The starting design is a 120-residue nanobody (VHH) modelled against a DUF2187 domain-containing protein, whose sequence here may cover only one domain.

Target: MKIGKIEIKEGDKIRFMIGIRIFIGTIKQITEYNDVIVEDLLGNIIAFKPRNAKFIQLLTEEEWNRILERYNQNKK

Starting nanobody: QVQLQESGGGLVQAGGSLRLSCAASGSTFSIDFMGWYRQAPGKEREFVAGIFSDGNTVYADSVKGRFTISRDNDTVYLQMNSLKPEDTAVYYCAARILTGDSGGLDYFYWGQGTQVTVSS

Here is the predicted structure of the unmutated complex.
């Protein structure tokens, strides 16, 4: 699926904003109707349409690992 | 508990500039996002600009090219140039820490707000 300058697929890690909220997670599915299904770090399922996002960022493996490190540090 | 203190608001004529500052304190965790939101009377709070801990910046379309966000550790700045009467609002600093629930269900920590008034 192409969104402006980026292309996303199942398994990609993304960071995006809907309304005033920021979400991060793994793409589990992209539907025929352009719904993007994301699983967050707690296992919650979030569905969104790309046109409703204020921004969508495709995360590199290094960026994802740094986010995981911050998340794990903050759990303690 | 994170505490956010905004400063730099005020009254300015259209075409003028202001610089907002927001200092975060009280956090024992790394802040992954700091940003600015605004609310005009009778309107919903809206996103203005934000900066992530990796240095990436994002802007609302209405302020692109006029506003610049920057960050120095746990202090965020918003340089506002070419101000318009439509920019009149209370500006709120916001900060996010990835704890417990990272999927966007975490609370943003909010400042008390600083008034920006742009007269024509």
């Amino acid at each position: 699926m192409k969104i402006g300058k980026i292309e996303i697929k199942e398994g990609d890690k993304i960071r995006f904003m809907i309304g005033i909220r920021i979400f991060i997670g793994t793409i589990k599915q992209i539907t025929e109707y352009n719904d993007v299904i994301v699983e967050d770090l707690l296992g919650n399922i979030i569905a969104f349409k790309p046109r409703n996002a204020k921004f969508i960022q495709l995360l590199t493996e290094e960026e994802w690992n740094r986010i995981l490190e911050r998340y794990n540090q903050n759990k303690k | 508990q994170v505490q956010l203190q905004e400063s730099g608001g005020g009254l300015v004529q259209a075409g003028g500039s202001l610089r907002l500052s927001c200092a975060a304190s009280g956090s024992t965790f790394s802040i992954d996002f700091m940003g600015w939101y605004r609310q005009a009377p009778g309107k919903e709070r809206e996103f203005v600009a934000g900066i992530f801990s990796d240095g990436n910046t994002v802007y609302a379309d209405s302020v692109k090219g006029r506003f610049t966000i920057s960050r120095d550790n746990d202090t965020v700045y918003l340089q506002m140039n070419s101000l318009k009467p439509e920019d009149t609002a209370v500006y709120y600093c916001a900060a996010r820490i990835l704890t417990g629930d990272s999927g966007g269900l975490d609370y943003f920590y909010w400042g008390q707000g600083t008034q920006v008034t742009v007269s024509s």

Numbering runs sequentially along each chain rather than following an antibody scheme. All structures, and the effect of every swap, are inferred by computation rather than measured.

The nanobody sits across the target's strands and reaches a neighbouring helix. Its Phe33, Phe52, Arg96 and Phe108 gather around target Ile22, while framework residues Tyr37, Phe47 and Trp110 cover target Met17 and Ile20. In CDR2, Asp54 forms a salt bridge with target Arg15 but lies near the like-charged target Glu63. Phe29 in CDR1 and Leu98 in CDR3 meet the helix at target Asn74.

Each mutant is built on, and compared with, the best design so far, called the working design.

## Mutant 1: positions 96 and 98

Arg96→Tyr and Leu98→Tyr, both in CDR3, leave predicted binding about the same. Tyr96 still rests on target Ile22 but loses arginine's hydrogen bond to its backbone. Tyr98 trades a bond to target Asn74 for one to the backbone of target Ile24, and adds packing on target Leu41 and Ile67. Gains and losses may cancel, and neither swap is kept.

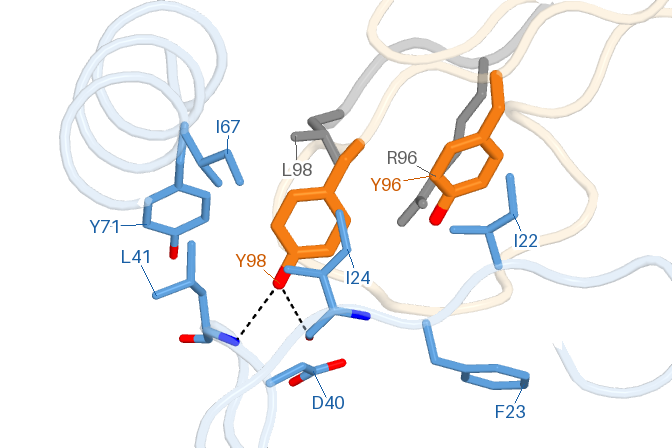
Arg96→Tyr and Leu98→Tyr near target Ile22, Ile24, Leu41 and Ile67, with old side chains gray, new ones orange and target residues blue. The close-ups each come from a single predicted structure, whose polar contacts are dashed; the text follows the consensus of the predictions, so the two can differ.

## Mutant 2: positions 32 and 53

Asp32→Glu with Ser53→Tyr is predicted to strengthen binding. In CDR1, Asp32 only grazed target Arg70, whereas glutamate, one carbon longer, forms salt bridges with both target Arg15 and Arg70. In CDR2, Tyr53 packs against that same Arg70 in place of serine's hydrogen bond. Either change could be responsible, and both enter the working design.

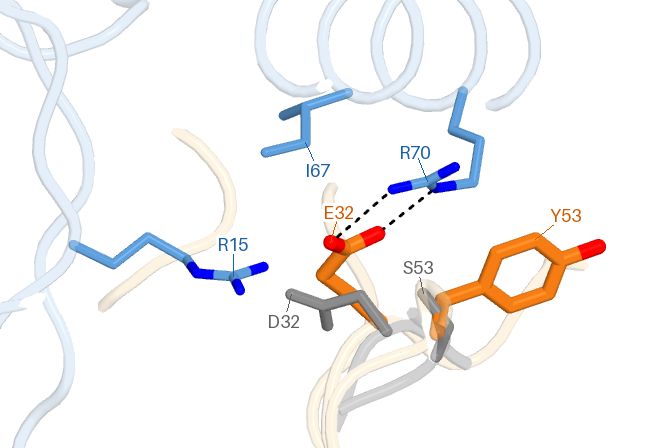
Asp32→Glu and Ser53→Tyr beside target Arg15, Ile67 and Arg70.

## Mutant 3: positions 58 and 108

With Val58→Ala and Phe108→His, the modelled interaction gets much stronger. Ala58 in CDR2 stays on target Phe55 but releases target Gln57, which now hydrogen-bonds to the backbone of the binder's Thr57. In CDR3, Phe108 packed on target Ile20 and Ile22; histidine, a ring with polar nitrogens, instead bonds to the Ile20 backbone. Their contributions cannot be separated, and both are carried forward.

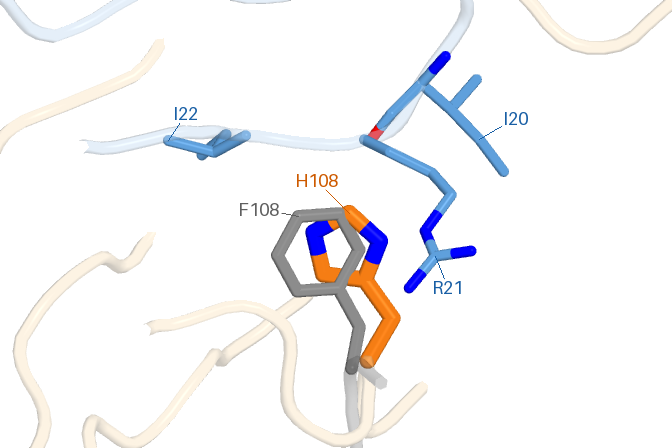
Phe108→His beside target Ile20, Arg21 and Ile22.

## Mutant 4: position 99

Thr99→Asn makes no appreciable difference in silico. Both side chains merely brush target Tyr71 and Asn74, so this CDR3 position seems to contribute little. Threonine stays.

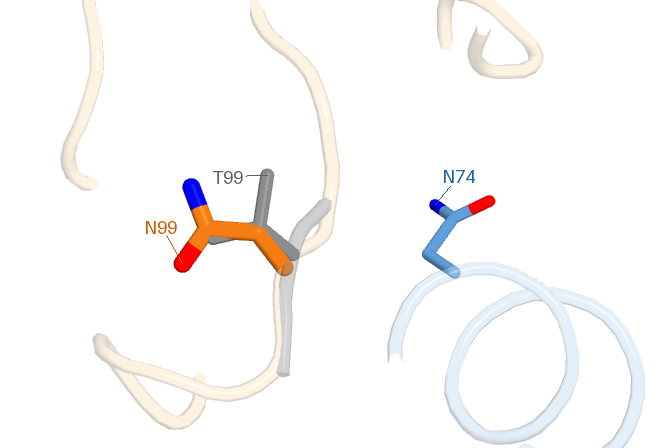
Thr99→Asn near target Asn74.

## Mutant 5: position 96

Arg96→Ser is expected to enhance affinity. Serine has no lasting target contact, so arginine's packing and hydrogen bond at target Ile22 disappear. However, the binder's Leu105 and Asp106 now form backbone-to-backbone hydrogen bonds with Ile22. A small residue probably lets CDR3 settle against the strand, which would also fit the lack of gain with bulky Tyr96. Ser96 joins the working design.

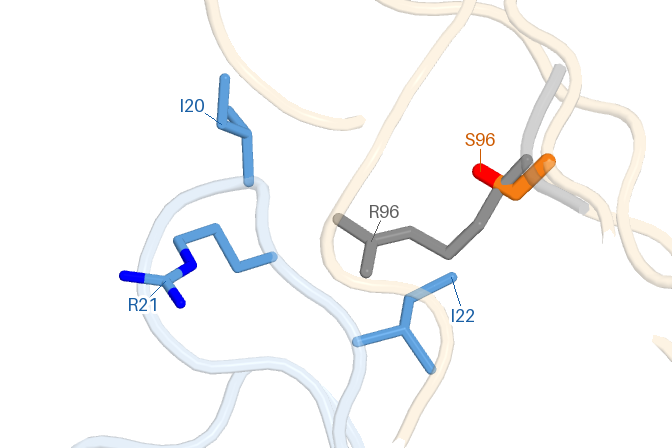
Arg96→Ser near target Ile20, Arg21 and Ile22.

## Mutant 6: positions 58 and 102

The mutant carrying Ala58→Asn and Ser102→Gly underperforms by a wide margin in silico. Asn58 still meets target Phe55, but its neighbours Asn56 and Thr57 lose hydrogen bonds to target Glu63 and Gln57. In CDR3, Gly102 lacks the backbone bond that serine made to target Tyr71. A larger, polar residue at 58 may unsettle CDR2, although either swap could be at fault. Both are dropped.

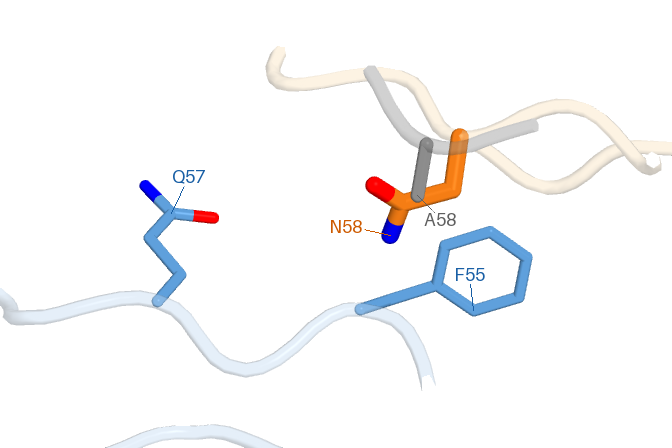
Ala58→Asn beside target Phe55 and Gln57.

## Mutant 7: positions 57 and 58

Predicted binding is weaker with Thr57→Asn and Ala58→Ile. Ile58 packs on both target Phe55 and Gln57, much as valine did, while Asn57 loses the backbone bond to Gln57. CDR3 also gives up a backbone bond to target Ile22 and a salt bridge to target Arg21. Extra bulk at 58 may shift the whole fit, and the working design is unchanged.

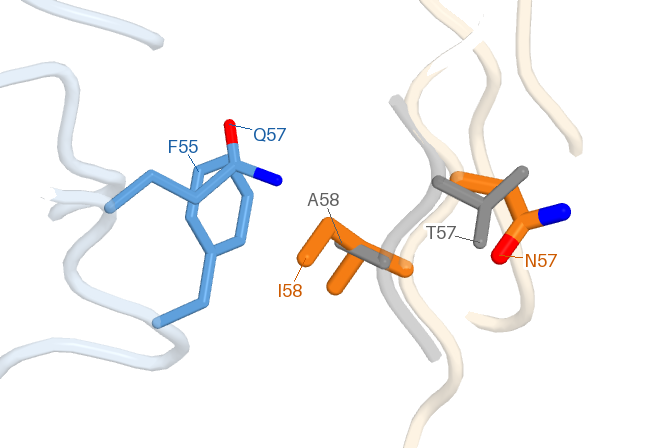
Thr57→Asn and Ala58→Ile beside target Phe55 and Gln57.

## Mutant 8: positions 56 and 57

Asn56→Tyr and Thr57→Leu have little net effect on the modelled interaction. The hydrogen bonds to target Glu63 and Gln57 go, but Tyr56 lays its ring on target Phe55 and Gln57. The binder's Glu32 also regains a salt bridge to target Arg15, and its Asp54 no longer sits near target Glu63. These CDR2 bonds therefore look replaceable, though the swaps are not adopted.

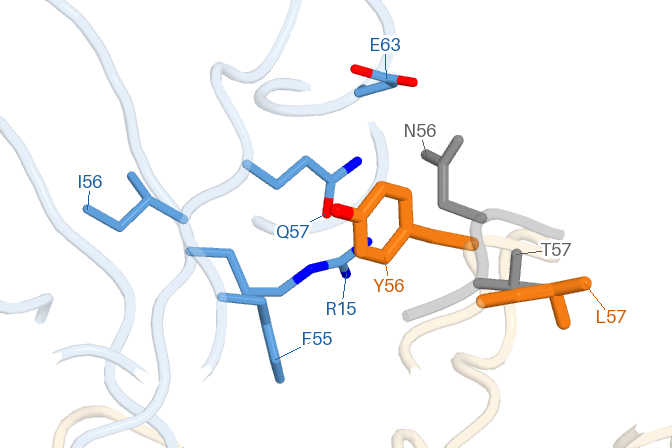
Asn56→Tyr and Thr57→Leu near target Arg15, Phe55, Gln57 and Glu63.

## Mutant 9: positions 32, 53 and 98

Together, Glu32→Trp, Tyr53→Ile and Leu98→Trp are expected to reduce affinity sharply. The original residues all held the target helix: Glu32 and Tyr53 at Arg70, and Leu98 at Ile67, Tyr71 and Asn74. The mutant cannot be placed reliably, so its contacts offer no explanation. Losing a charge pair while adding two large rings is a plausible cause. All three are discarded.

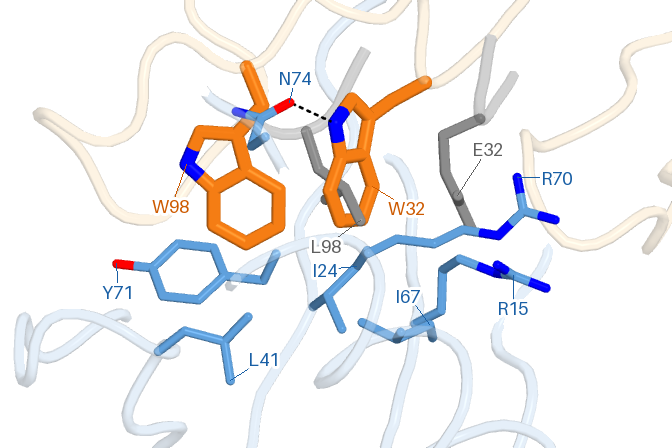
Glu32→Trp and Leu98→Trp with target Arg15, Ile67, Arg70, Tyr71 and Asn74.

## Mutant 10: positions 29 and 102

Phe29→Ser combined with Ser102→Gly is predicted to weaken binding. Phe29's packing on target Asn74 gives way to a backbone bond to target Arg70, and position 102 again loses its bond to target Tyr71. Farther away, the binder's Tyr37 and Asp106 lose their bonds to the backbone of target Ile20 and Ile22. New bonds along the helix apparently fail to compensate, and neither swap is retained.

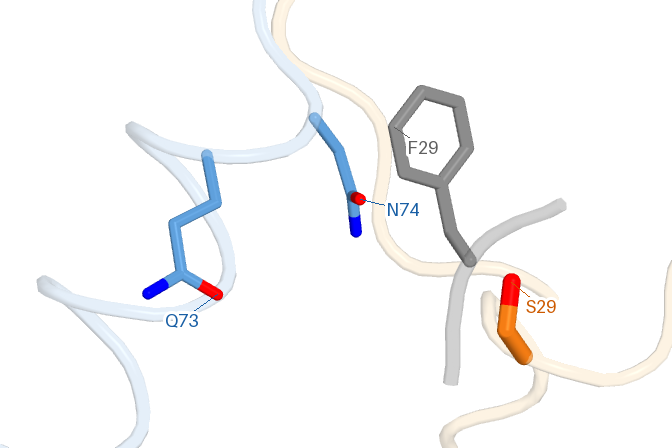
Phe29→Ser beside target Gln73 and Asn74.

## Mutant 11: positions 98 and 103

Leu98→Tyr with Gly103→Pro underperforms in silico. Tyr98 keeps leucine's helix contacts and adds target Ile24. Pro103 packs on target Asp40 and Leu42, but glycine's backbone bond to target Leu41 is gone. Proline restricts the backbone and has no amide hydrogen to donate, making it the likelier cause, though it is not tested alone. Both swaps are set aside.

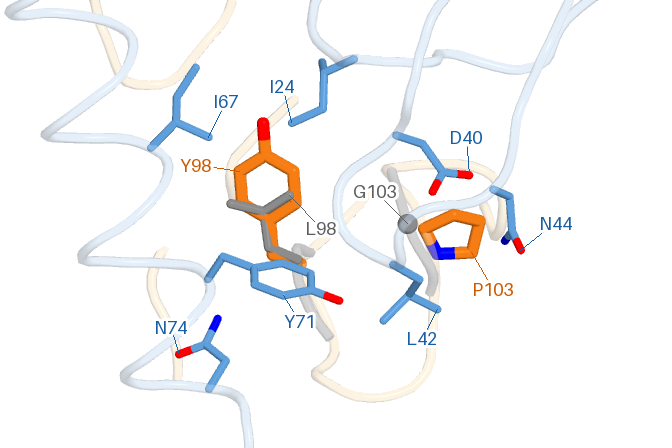
Leu98→Tyr and Gly103→Pro among target Ile24, Asp40, Leu42, Ile67 and Tyr71.

## Mutant 12: position 108

The modelled interaction gets weaker with His108→Arg. Arginine finds no stable partner in place of histidine's bond to the backbone of target Ile20. The binder's Leu105 and Asp106 also lose contacts with target Ile22 and Arg21, respectively. A compact polar ring seems to suit this spot better than a long, positively charged chain, so His108 remains.

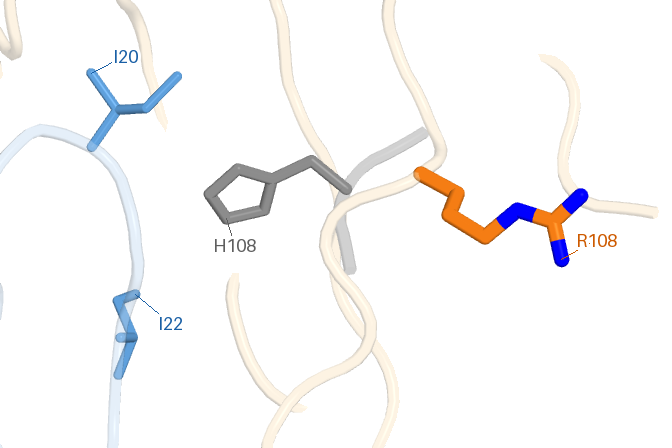
His108→Arg near target Ile20 and Ile22.

## Mutant 13: position 29

On its own, Phe29→Ser is expected to reduce affinity. The ring's contact with target Asn74 goes, the binder's Ser29 and Ile31 bond to target Arg70 through their backbones, and the bonds from Tyr37 and Asp106 to the target backbone break again. This swap is thus enough to reproduce the decline in mutant 10. Phe29 stays.

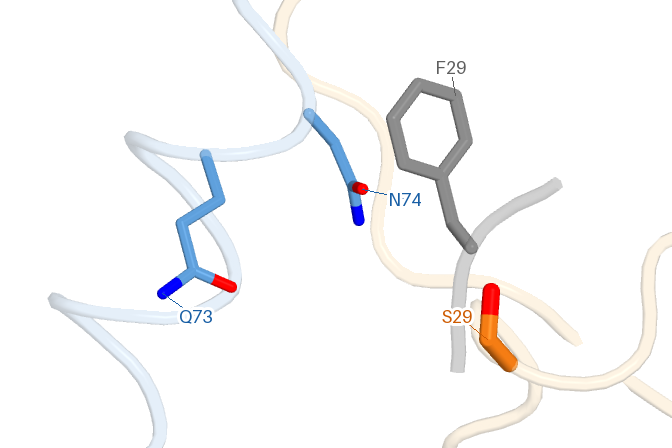
Phe29→Ser near target Gln73 and Asn74.

## Mutant 14: positions 100, 102 and 105

The combination of Gly100→Ala, Ser102→Val and Leu105→Ile outperforms the working design in silico. Alanine's methyl group packs on target Tyr71 and Lys75, which glycine hardly reached. Val102 makes only glancing contacts, so serine's bond to target Tyr71 appears dispensable. Ile105 still covers target Ile22 and Ile24, while its backbone bond moves from Ile22 to target Arg21. The binder's Tyr107 takes over from Asp106 at Arg21, with packing and a hydrogen bond. The gain belongs to the set, and all three are kept.

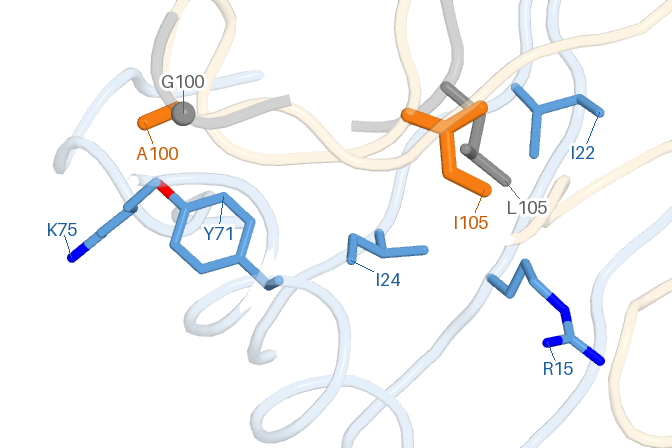
Gly100→Ala and Leu105→Ile with target Ile22, Ile24, Tyr71 and Lys75.

## Mutant 15: positions 29 and 97

Predicted binding is far weaker with Phe29→Ser and Ile97→Val. Ser29 again leaves target Asn74 for Arg70, and the shorter Val97 loses isoleucine's faint touch on Asn74. The binder's Ala100 stops packing on target Tyr71, and its Tyr107 loses the bond to target Arg21. Ile97 may help shape CDR3, but its own contacts explain little. Neither swap is taken up.

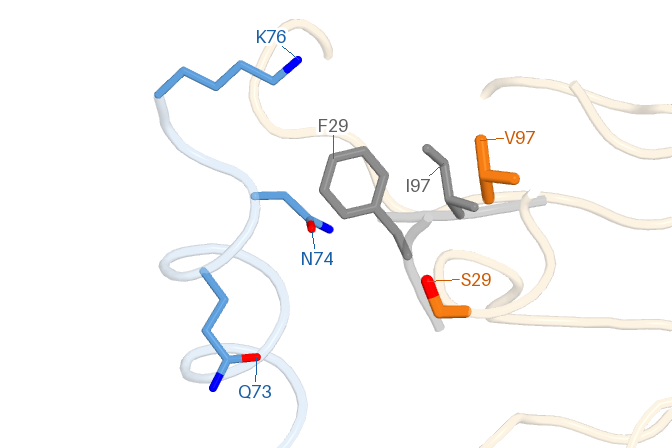
Phe29→Ser and Ile97→Val near target Gln73, Asn74 and Lys76.

## Mutant 16: positions 30 and 105

Ser30→Lys and Ile105→Ser are predicted to weaken binding substantially. Lys30 packs on target Arg70, bringing two positive side chains together. Ser105 is small and polar, and gives up the packing on target Ile22 and Ile24 along with the backbone bond to target Arg21. Either repulsion or lost hydrophobic cover could explain the drop, and both swaps are rejected.

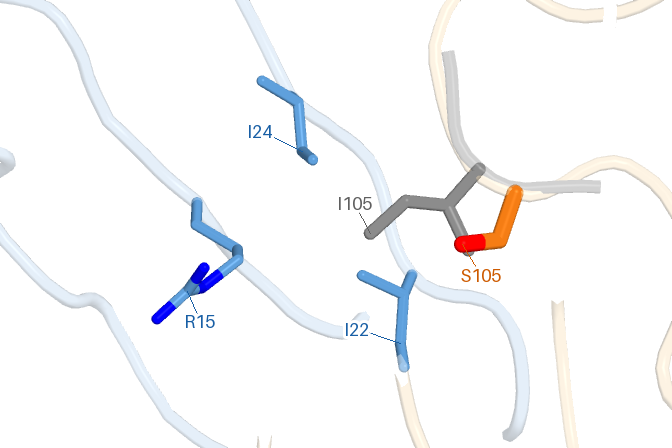
Ile105→Ser beside target Arg15, Ile22 and Ile24.

## Mutant 17: positions 29, 33 and 56

With Phe29→Ser, Phe33→Tyr and Asn56→Gly, the modelled interaction gets much weaker. Ser29 repeats its shift to target Arg70, Tyr33 stays on target Ile22, and Gly56 forfeits the bond to target Glu63 without tyrosine's compensating packing. The binder's Ile105 and His108 also slip off target Ile24 and Ile22, respectively. The loss cannot be assigned to one swap, and none is kept.

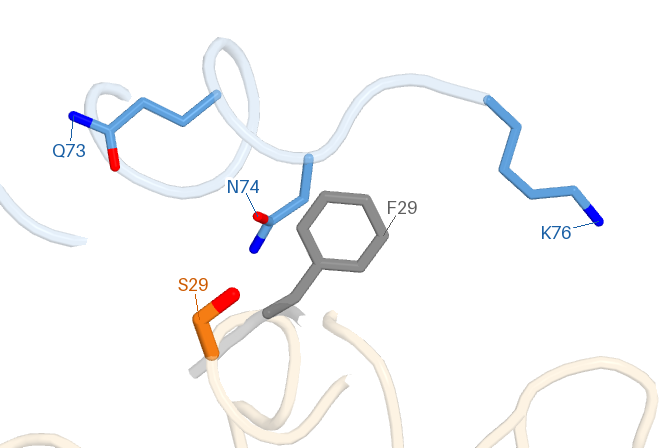
Phe29→Ser with target Gln73, Asn74 and Lys76.

## Mutant 18: position 29

Phe29→Ser, made alone on the current working design, underperforms in silico. This time serine has no persistent target contact, and nothing else at the interface changes. That points to the ring's packing on target Asn74 as valuable in itself, and phenylalanine is retained.

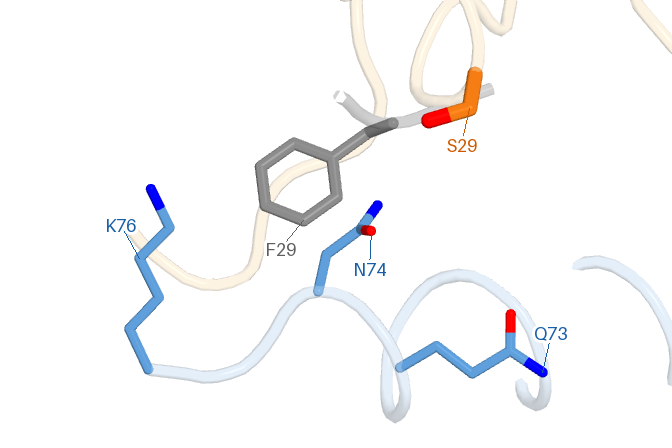
Phe29→Ser alongside target Gln73, Asn74 and Lys76.

## Mutant 19: position 103

Gly103→Lys is expected to reduce affinity greatly. The backbone bond to target Leu41 vanishes, and lysine finds no replacement. The binder's Leu98 and Tyr107 also lose packing on target Arg70 and a bond to target Arg21, respectively. Since proline broke the same Leu41 bond, the loop probably needs glycine's small size or flexibility. Gly103 stays.

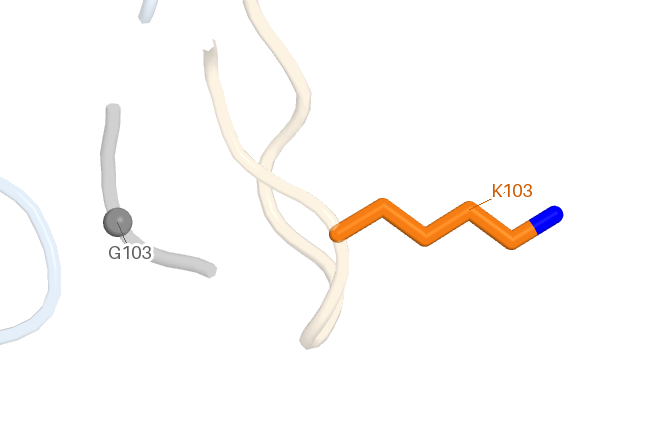
Gly103→Lys, with the earlier binder overlaid on the new pose and no target residues drawn.

## What this target wants

The best design overall is mutant 14, which has a confidently modelled interface and far stronger predicted binding than the start. It carries Asp32→Glu, Ser53→Tyr, Val58→Ala, Arg96→Ser, Gly100→Ala, Ser102→Val, Leu105→Ile and Phe108→His.

Final nanobody: QVQLQESGGGLVQAGGSLRLSCAASGSTFSIEFMGWYRQAPGKEREFVAGIFYDGNTAYADSVKGRFTISRDNDTVYLQMNSLKPEDTAVYYCAASILTADVGGIDYHYWGQGTQVTVSS

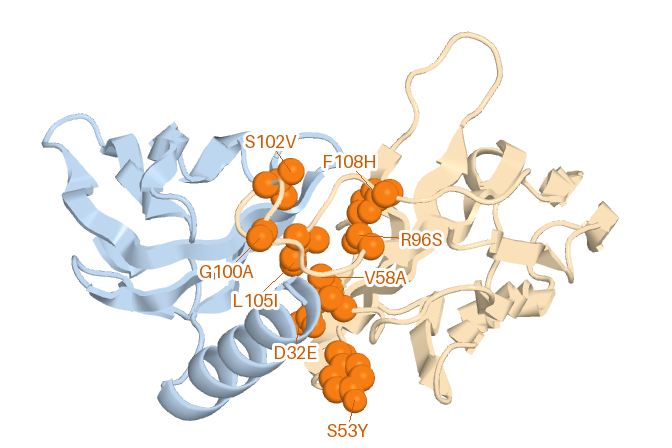
The whole final complex, with the target pale blue, the binder pale orange and side chains that differ from the start shown as orange spheres.

The predictions favor hydrophobic cover over the target's Met17, Ile20, Ile22, Ile24 and Phe55, supplied by the binder's Phe33, Tyr37, Phe47, Phe52, Ile105 and Trp110. They also favor a CDR3 that can hydrogen-bond to the target backbone, with a small residue at 96, glycine at 103 and histidine at 108.

Along the helix, the favored binder places Phe29 on target Asn74, Leu98 on target Ile67 and Tyr71, and Ala100 on target Tyr71 and Lys75. The target's arginines are met by acids and aromatic rings: Glu32 and Tyr53 at Arg70, Asp54 and Phe52 at Arg15, and Tyr107 at Arg21.

Single swaps argue against serine at 29, arginine at 96 or 108, and lysine at 103. Combined swaps suggest, less firmly, avoiding residues larger than alanine at 58, a small polar residue at 105, proline at 103, and positive charge beside target Arg70.